The problem at this site on a fungal hemerythrin-like domain-containing protein is one of mixed chemistry. Aromatic and aliphatic side chains sit among histidines on a largely helical surface, bordered by charged residues and the C-terminal tail. A binder has to cover the greasy parts without stranding the polar groups between them. Every structure and binding outcome here is a computational prediction, not a measurement.

Target sequence: MEQEGVPKCDETSKAAAPEKEEQDVPKMSAQEFRVYNRMAEHMDYFHENFRQSWNLLYDACKSNKRPQGMSIRSFLSVGEQFAHHLTIHHTIEEEHIFPVLARKMPAFKAELELLTQHKQIHKGLDKFELYLKQCRSGEKELRLEELKGVMETFGTVLWQHLDDEVKQLRAENMRKYWSVDEMRRMPM

Starting minibinder sequence: DDDDDDEEYMRRAFAYLYLYAPYYVKRIAKRFKREEARRMFEQYFPFLENFLLYSINRAPNFTDDDKRRAYEIYREFRERLIRRFDEALRRRR

The two are predicted to dock like this:
């Protein structure tokens, strides 16, 4: 299949040269790297699940056709599970993860970008859940073009957030803020 | 020393799942009828198990004994999660 998802951001973000400087300072052993990268890996495991559910739902909307062999009720269930799991995941982050990270990392403070993205996502997610509920009750007929419009109210912010959060948690960034001992005590 | 890092890795992964479980069971039990709530809960177990397996496979220096210990921890976690779910469903009366 085509490589349409290959980004060209390297060429457009001509900040130049920073890549070579990072290769000149290899401070982490393989064991230290695993400790510093742990939260990014665990977080991305959950994020990949969200991407898979999003793609299933959104691809159906774009093609105006449910996945082959999938009933309407099963399709609605995928959406309902996606919304509930994403909500629970963000709730745990806001109550148990981000407060710890916010002690040293500006990106995780309440008034800044990551939590703002959560709020924006959940405004759209509330509408998404309502639409699915109405389809399940028979109050509305499922129309994939309508579902597409609802998903697009939060899709761009969601995909940006899934990338932004993990980028903040990668070893390269975490080592700027935390010691190895502090990383061992992280909640995830 | 390496064994300590692996054990700590696994404890943190299970702590996250332990925190997750109360929120999940509470929200599902309140949101859905008992049969649908149970169906959704059971559909999520494969994801939780796969996360554990992913974490174990990424834990360096795990021996077969370490993996057996990790599966035992998972089984105990699973039993607690099922009990909390059943308790939440009973409260909906």
């Amino acid at each position: 299949m085509e490589q349409e998802g290959v980004p060209k951001c390297d060429e457009t973000s001509k900040a130049a040269a920073p890549e070579k400087e990072e290769q000149d300072v290899p401070k982490m052993s393989a064991q230290e790297f695993r400790v510093y990268n742990r939260m990014a890996e665990h977080m991305d495991y959950f994020h990949e699940n969200f991407r898979q559910s999003w793609n299933l739902l959104y691809d159906a909307c774009k093609s105006n056709k449910r996945p082959q062999g999938m009933s309407i009720r099963s399709f609605l269930s995928v959406g309902e599970q996606f919304a509930h799991h994403l909500t629970i995941h963000h709730t745990i982050e806001e109550e148990h993860i981000f407060p710890v990270l916010a002690r040293k990392m500006p990106a995780f403070k309440a008034e800044l970008e990551l939590l703002t993205q959560h709020k924006q996502i959940h405004k759209g997610l509330d509408k998404f859940e309502l639409y699915l509920k109405q389809c399940r009750s028979g109050e509305k007929e499922l129309r994939l073009e309508e579902l597409k419009g609802v998903m697009e109210t939060f899709g761009t912010v969601l995909w940006q957030h899934l990338d932004d959060e993990v980028k903040q948690l990668r070893a390269e960034n975490m080592r700027k803020y935390w010691s190895v001992d502090e990383m061992r005590r992280m909640p995830m | 020393d390496d064994d300590d890092d692996d054990e700590e890795y696994m404890r943190r992964a299970f702590a996250y799942l332990y925190l997750y479980a109360p929120y999940y069971v509470k929200r599902i039990a309140k949101r859905f009828k008992r049969e649908e709530a149970r169906r959704m809960f059971e559909q999520y177990f494969p994801f939780l198990e796969n996360f554990l397996l992913y974490s174990i496979n990424r834990a360096p220096n795990f021996t077969d004994d370490d993996k057996r210990r990790a599966y035992e921890i998972y089984r105990e976690f699973r039993e607690r999660l099922i009990r909390r779910f059943d308790e939440a469903l009973r409260r909906r009366r």

The 93-residue binder meets the target mainly through its first two helices. All swaps are on the binder. Each variant is built on the best design so far, the incumbent, and its swaps carry forward only if it takes that place.

## Variant 1: Y24V

Taken alone, the Y24V variant is predicted to bind the target less tightly than the incumbent. Tyr24, on the binder's first helix, lies against the target's His85 and Ile88, and with valine the model cannot place the binder reliably. Valine is hydrophobic, but probably too short to cover what the ring covers.

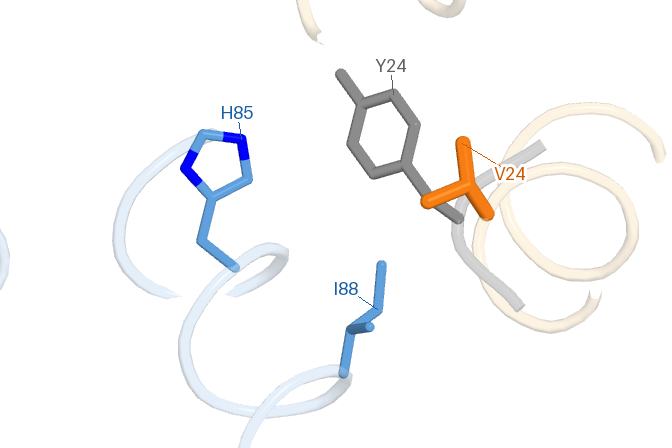
Y24V beside the target's His85 and Ile88, with the old side chain gray, the new one orange and target residues blue. The close-ups each come from a single predicted structure, whose polar contacts are dashed; a bond that most other predictions lack is treated as absent in the text.

## Variant 2: I28Q and F47H

Were the binder to take on I28Q and F47H, the predicted result would be a large loss of binding. Ile28 only grazes the target's His84, whereas Phe47, on the second helix, nestles against the target's Tyr45, Phe46 and Asn49. No dependable complex emerges. I suspect the polar imidazole suits that aromatic patch poorly, but the swaps cannot be separated.

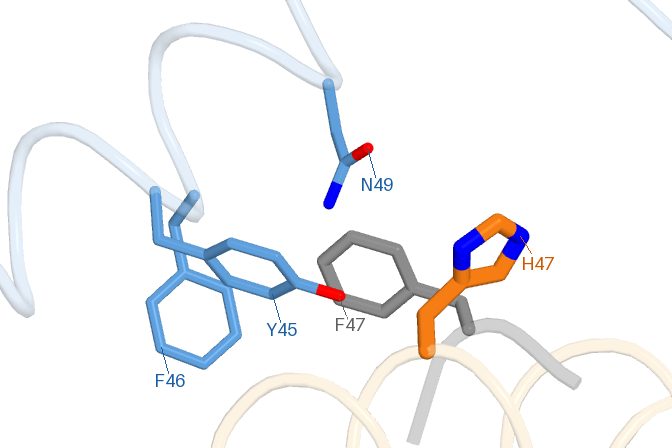
F47H with the target's Tyr45, Phe46 and Asn49.

## Variant 3: R58M

With R58M on the binder, predicted binding is flat against the incumbent. Arg58, on the second helix, forms a salt bridge with the target's Glu41; methionine instead lies along the target's Arg38, Glu41 and His42. Packing seems to make up for the lost charge pair, with small contact shifts elsewhere. Arg58 stays.

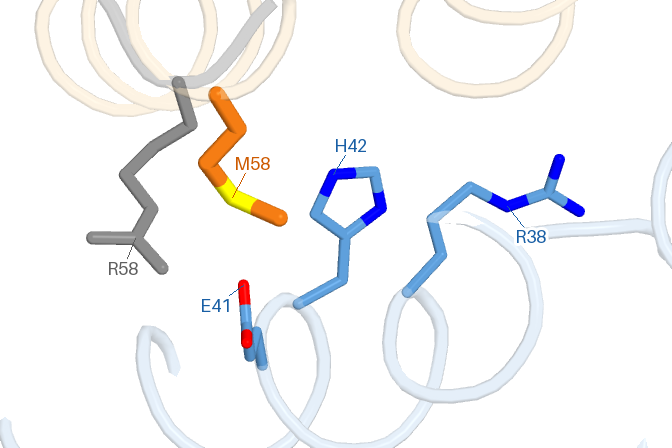
R58M with the target's Arg38, Glu41 and His42.

## Variant 4: R12D and N50W

The variant carrying R12D and N50W is predicted to bind far less tightly than the incumbent. Arg12, on the first helix, rests on the target's tail and hydrogen-bonds to the backbone of its Arg185 and Met186. Binder Asn50 has a backbone hydrogen bond to the target's Tyr45. The new pose is uncertain, and either losing arginine's donor groups or adding tryptophan's bulk could be responsible.

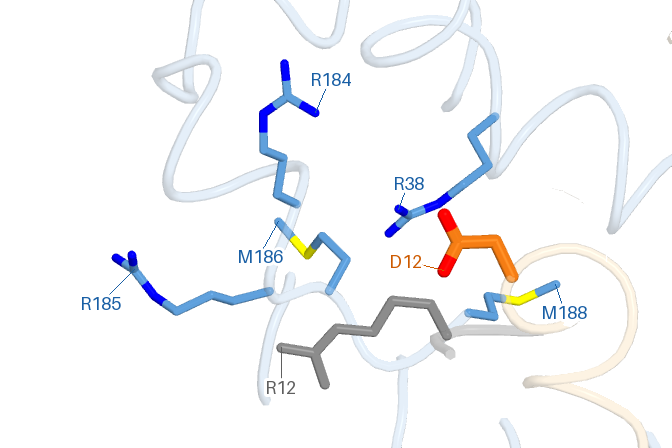
R12D with the target's Arg38, Arg184, Arg185, Met186 and Met188.

## Variant 5: F47L

Giving the binder F47L would be expected to cost it much of its binding. The model no longer settles on a pose, and this time the change at position 47 is isolated. Leucine keeps the hydrophobicity, so the target's Tyr45, Phe46 and Asn49 apparently need something more, most likely the flat face and reach of the phenyl ring.

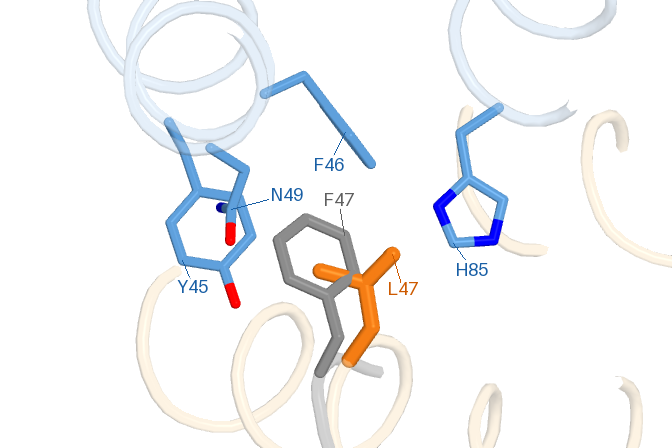
F47L with the target's Tyr45, Phe46, Asn49 and His85.

## Variant 6: F47Y

F47Y on the binder sends predicted binding sharply down from the incumbent. Tyrosine keeps the ring that meets the target's Tyr45, Phe46 and Asn49 and adds only a hydroxyl, yet the docking becomes unreliable. My reading is a snug fit, with no room or no partner for that hydroxyl.

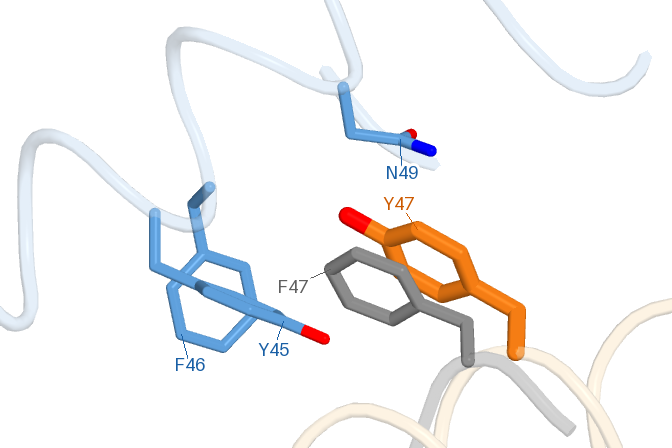
F47Y, laid onto the incumbent's pose, with the target's Tyr45, Phe46 and Asn49.

## Variant 7: Y16L and S55G

Taken together, Y16L and S55G are expected to leave the binder holding far less tightly. Tyr16, on the first helix, sits among the target's Phe46, Ile92, Ile97 and Met188 and hydrogen-bonds to its His89, while binder Ser55 only brushes the target's His42. The model finds no convincing arrangement. Leucine would fill less space and cannot make that hydrogen bond, though glycine may also loosen the second helix.

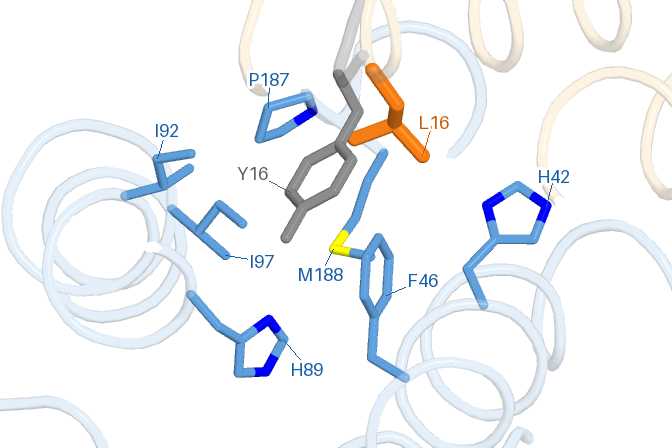
Y16L with target residues including Phe46, His89, Ile92, Ile97 and Met188.

## Variant 8: L17E

Were the binder to adopt L17E, the modelled result would be a loss of binding. Both leucine and glutamate make only glancing contact with the target's Phe46. Elsewhere, binder Arg12 loses its hydrogen bond to the target's Arg185, and binder Arg31 leaves the target's His84. A carboxylate may be costly so near a hydrophobic patch, or may disturb the binder's own packing.

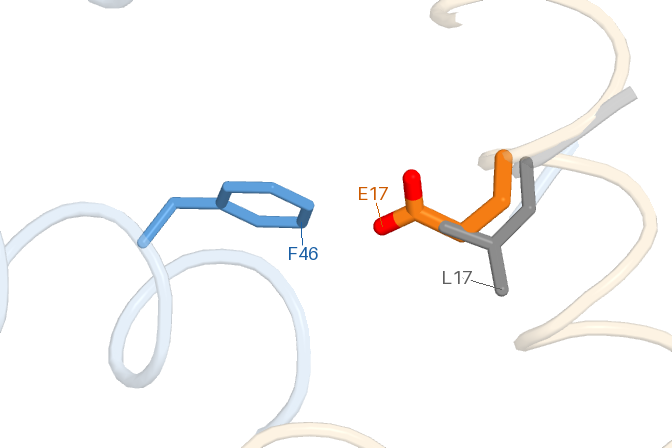
L17E with the target's Phe46.

## Variant 9: R12E and S55G

With R12E and S55G, computed binding falls far below the incumbent's. Binder Ser55 has little contact to lose, but Arg12's grip on the tail is at stake, and the binder's placement becomes doubtful. An acid might look attractive near the target's Arg184 and Arg185, yet it cannot donate hydrogen bonds to their backbone. The accompanying glycine leaves that explanation tentative.

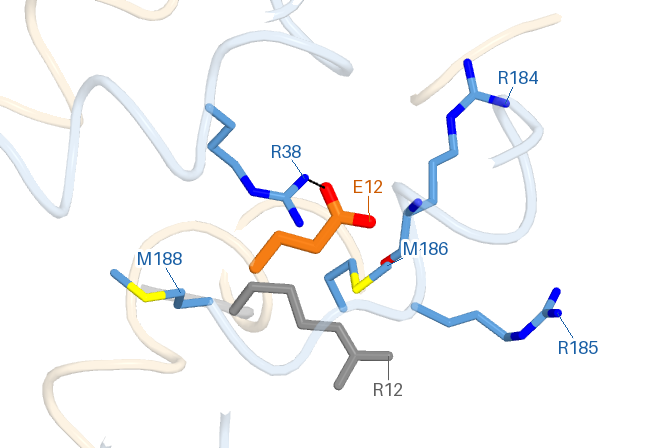
R12E with the target's Arg38, Arg184, Arg185, Met186 and Met188.

## Variant 10: R12V and Y54F

The variant with R12V and Y54F is predicted to bind less tightly than the incumbent. Val12 touches the target's Arg38 and Met188, but arginine's hydrogen bonds to the tail are gone. On the second helix, Phe54 keeps tyrosine's contact with the target's Tyr45 and also reaches its Glu41 and His42. The new packing seems not to repay the lost polar contacts, although neither swap is tested alone.

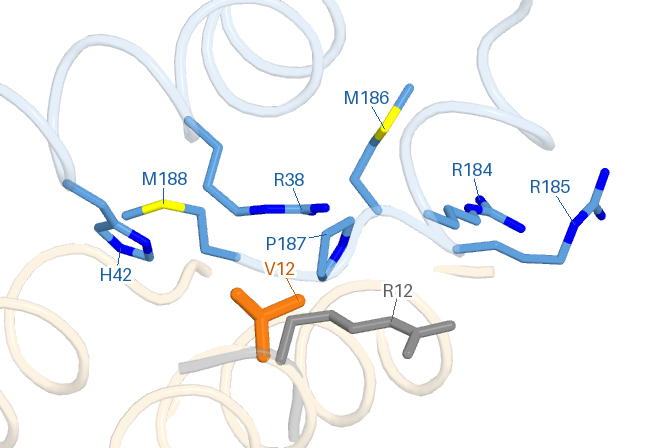
R12V with the target's Arg38, His42 and tail residues Arg184 to Met188.

## Variant 11: L19Q and F51H

Introducing L19Q and F51H would be expected to bring a severe loss of binding. Binder Leu19 leans on the target's His96, and binder Phe51 covers the target's His42, Tyr45 and Phe46. The variant has no well-defined pose. Each swap puts a polar group on a packing surface, where shedding water is costly, and either could account for the drop.

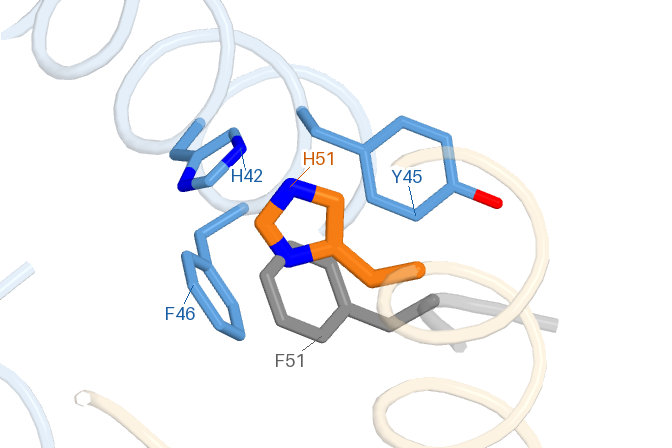
F51H with the target's His42, Tyr45 and Phe46.

## Variant 12: E8K and F47K

E8K and F47K on the binder put predicted binding well below the incumbent's. Glu8 sits just within reach of the target's Arg184 and Arg185, where lysine could be repelled. Lys47 brings a charge to the target's Tyr45 and Phe46, and the model cannot dock the result with assurance. Given how badly even conservative swaps fare at 47, that lysine could be enough by itself.

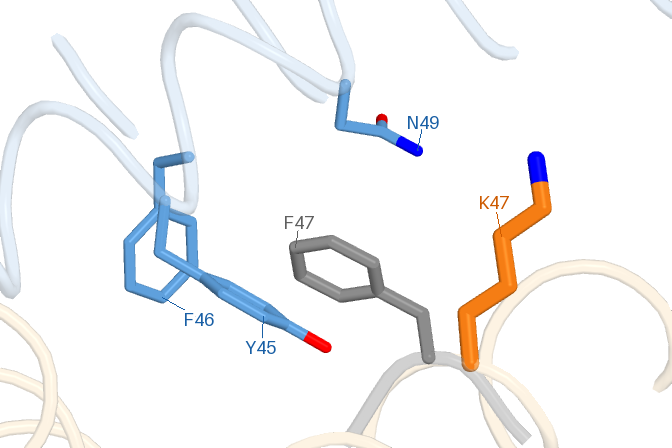
F47K, laid onto the incumbent's pose, with the target's Tyr45, Phe46 and Asn49.

## Variant 13: Y16R

On its own, Y16R is expected to weaken binding relative to the incumbent. Arginine still reaches the target's Phe46 and Met188, but gives up its Ile92, Ile97 and the hydrogen bond to His89. Binder Tyr9, Tyr20 and Tyr23 lose contacts too. This suggests that the ring at 16 helps seat the whole first helix, which a flexible, charged chain does less well.

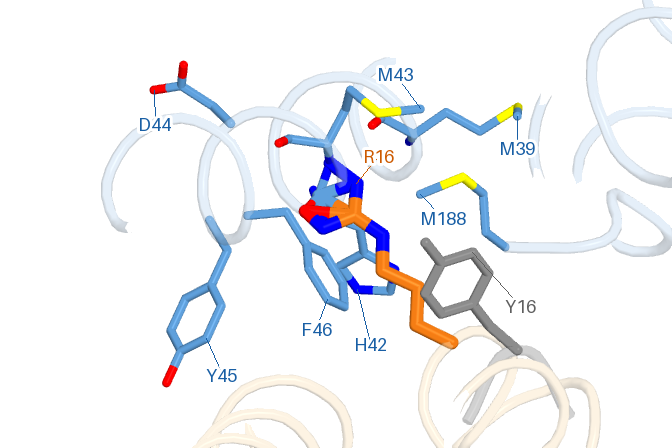
Y16R with target residues including His42, Tyr45, Phe46 and Met188.

## Variant 14: Y9L and Y54Q

Were the binder to take on Y9L and Y54Q, the model would predict a steep loss of binding. Binder Tyr9 lies against the target's Arg38 and His42, hydrogen-bonding to the latter, and binder Tyr54 rests on the target's Tyr45. With both rings gone, no clear binding mode remains. Each helix presumably loses a broad contact, but I cannot say which matters more.

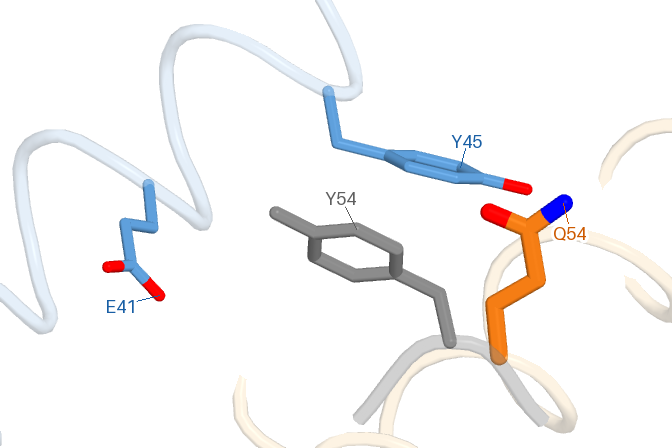
Y54Q, laid onto the incumbent's pose, with the target's Glu41 and Tyr45.

## Variant 15: E36D

With E36D on the binder, predicted binding is up, and this variant becomes the incumbent. Glu36, on the second helix, skims the target's Ser77 and Arg136, and the shorter aspartate holds no persistent target contact. Binder Arg12 and Arg31 lose the same contacts they lost with L17E, which fared worse. The contacts do not explain this gain.

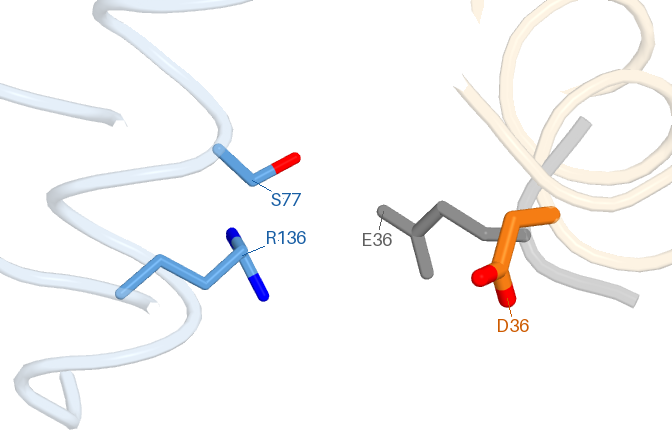
E36D with the target's Ser77 and Arg136.

## Variant 16: D1S and R27Y

The variant with D1S and R27Y is predicted to bind about as tightly as the new incumbent. The binder's first residue stays clear of the target either way. Tyr27 covers the target's His84, Thr87 and Ile88 as arginine does, but drops the hydrogen bond to His84 and turns the salt bridge with the target's Glu129 into a hydrogen bond. Binder Tyr16 and Met40 each lose a contact. Either long side chain appears to serve at 27, and neither swap is kept.

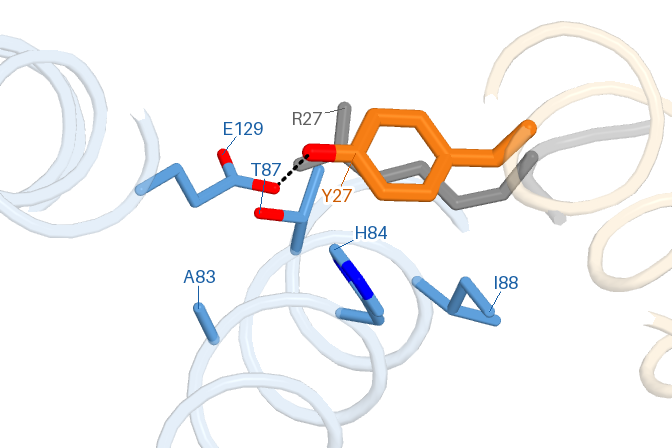
R27Y with the target's Ala83, His84, Thr87, Ile88 and Glu129.

## Variant 17: R12N and Y23M

Were the binder to take on R12N and Y23M, the predicted result would be a large improvement in binding, and both are kept. In the incumbent, Arg12 now merely rests on the target's Arg185 and Met186. Asn12 still touches Arg185, hydrogen-bonds to the backbone of the target's Arg184, and pairs main chain to main chain with its Met188.

Further along the first helix, Met23 gives up tyrosine's hydrogen bonds to the target's Glu95 and His96, keeps its Thr91 and Ile92, and adds Ile88. Binder Ala13, Ala15 and Tyr16 gain contacts with the target's Arg38, Pro187 and His89 respectively, while binder Arg27 and Ile28 each shed one. Smaller side chains may let the helix settle closer, but neither swap can claim the gain alone.

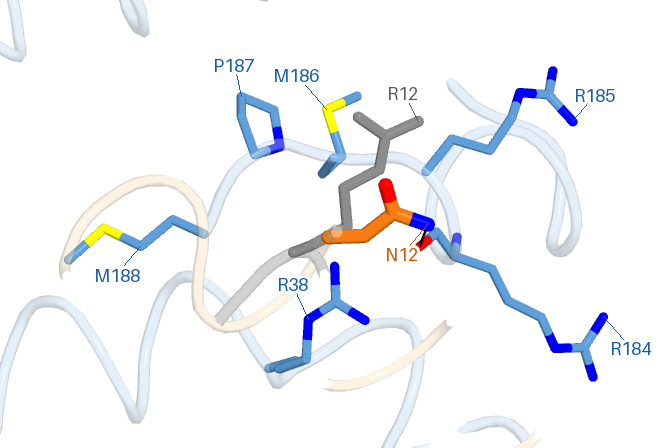
R12N with the target's Arg38 and tail residues Arg184 to Met188.

## What the target wants

The best design overall carries R12N, Y23M and E36D. It is predicted to bind far better than the starting design, with a confidently modelled interface.

Final sequence: DDDDDDEEYMRNAFAYLYLYAPMYVKRIAKRFKREDARRMFEQYFPFLENFLLYSINRAPNFTDDDKRRAYEIYREFRERLIRRFDEALRRRR

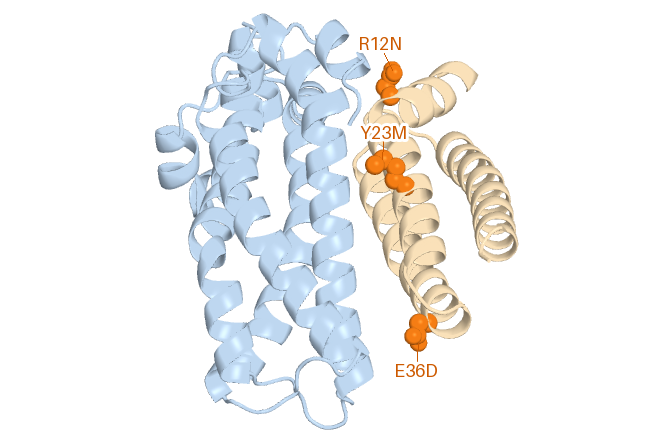
The final complex, with the target pale blue, the binder pale orange and the side chains that differ from the start as orange spheres.

The predictions favor an aromatic core. Binder position 47 wants phenylalanine against the target's Tyr45 and Phe46, since even leucine and tyrosine fare badly. Tyrosine suits binder position 16, among the target's Phe46, Ile92 and Ile97 and bonded to its His89, and position 24, over the target's His85 and Ile88. Binder Tyr9, Leu19, Phe51 and Tyr54 look worth keeping, though they are changed only in pairs, and Tyr20 packs extensively but goes untested.

Toward the target's tail, the models favor asparagine at binder position 12, plausibly as a compact, neutral hydrogen-bond donor, together with methionine at 23 against the target's Ile88 and Ile92. Aspartate is favored at binder position 36; its salt bridge to the target's Arg73 appears only in the final model, so it need not explain the earlier gain. Binder positions 27 and 58 seem able to trade a salt bridge for other contacts.

The predictions argue against shrinking the core rings, putting polar or charged groups in their place, or introducing an acid at binder position 17 and, less certainly, at 12.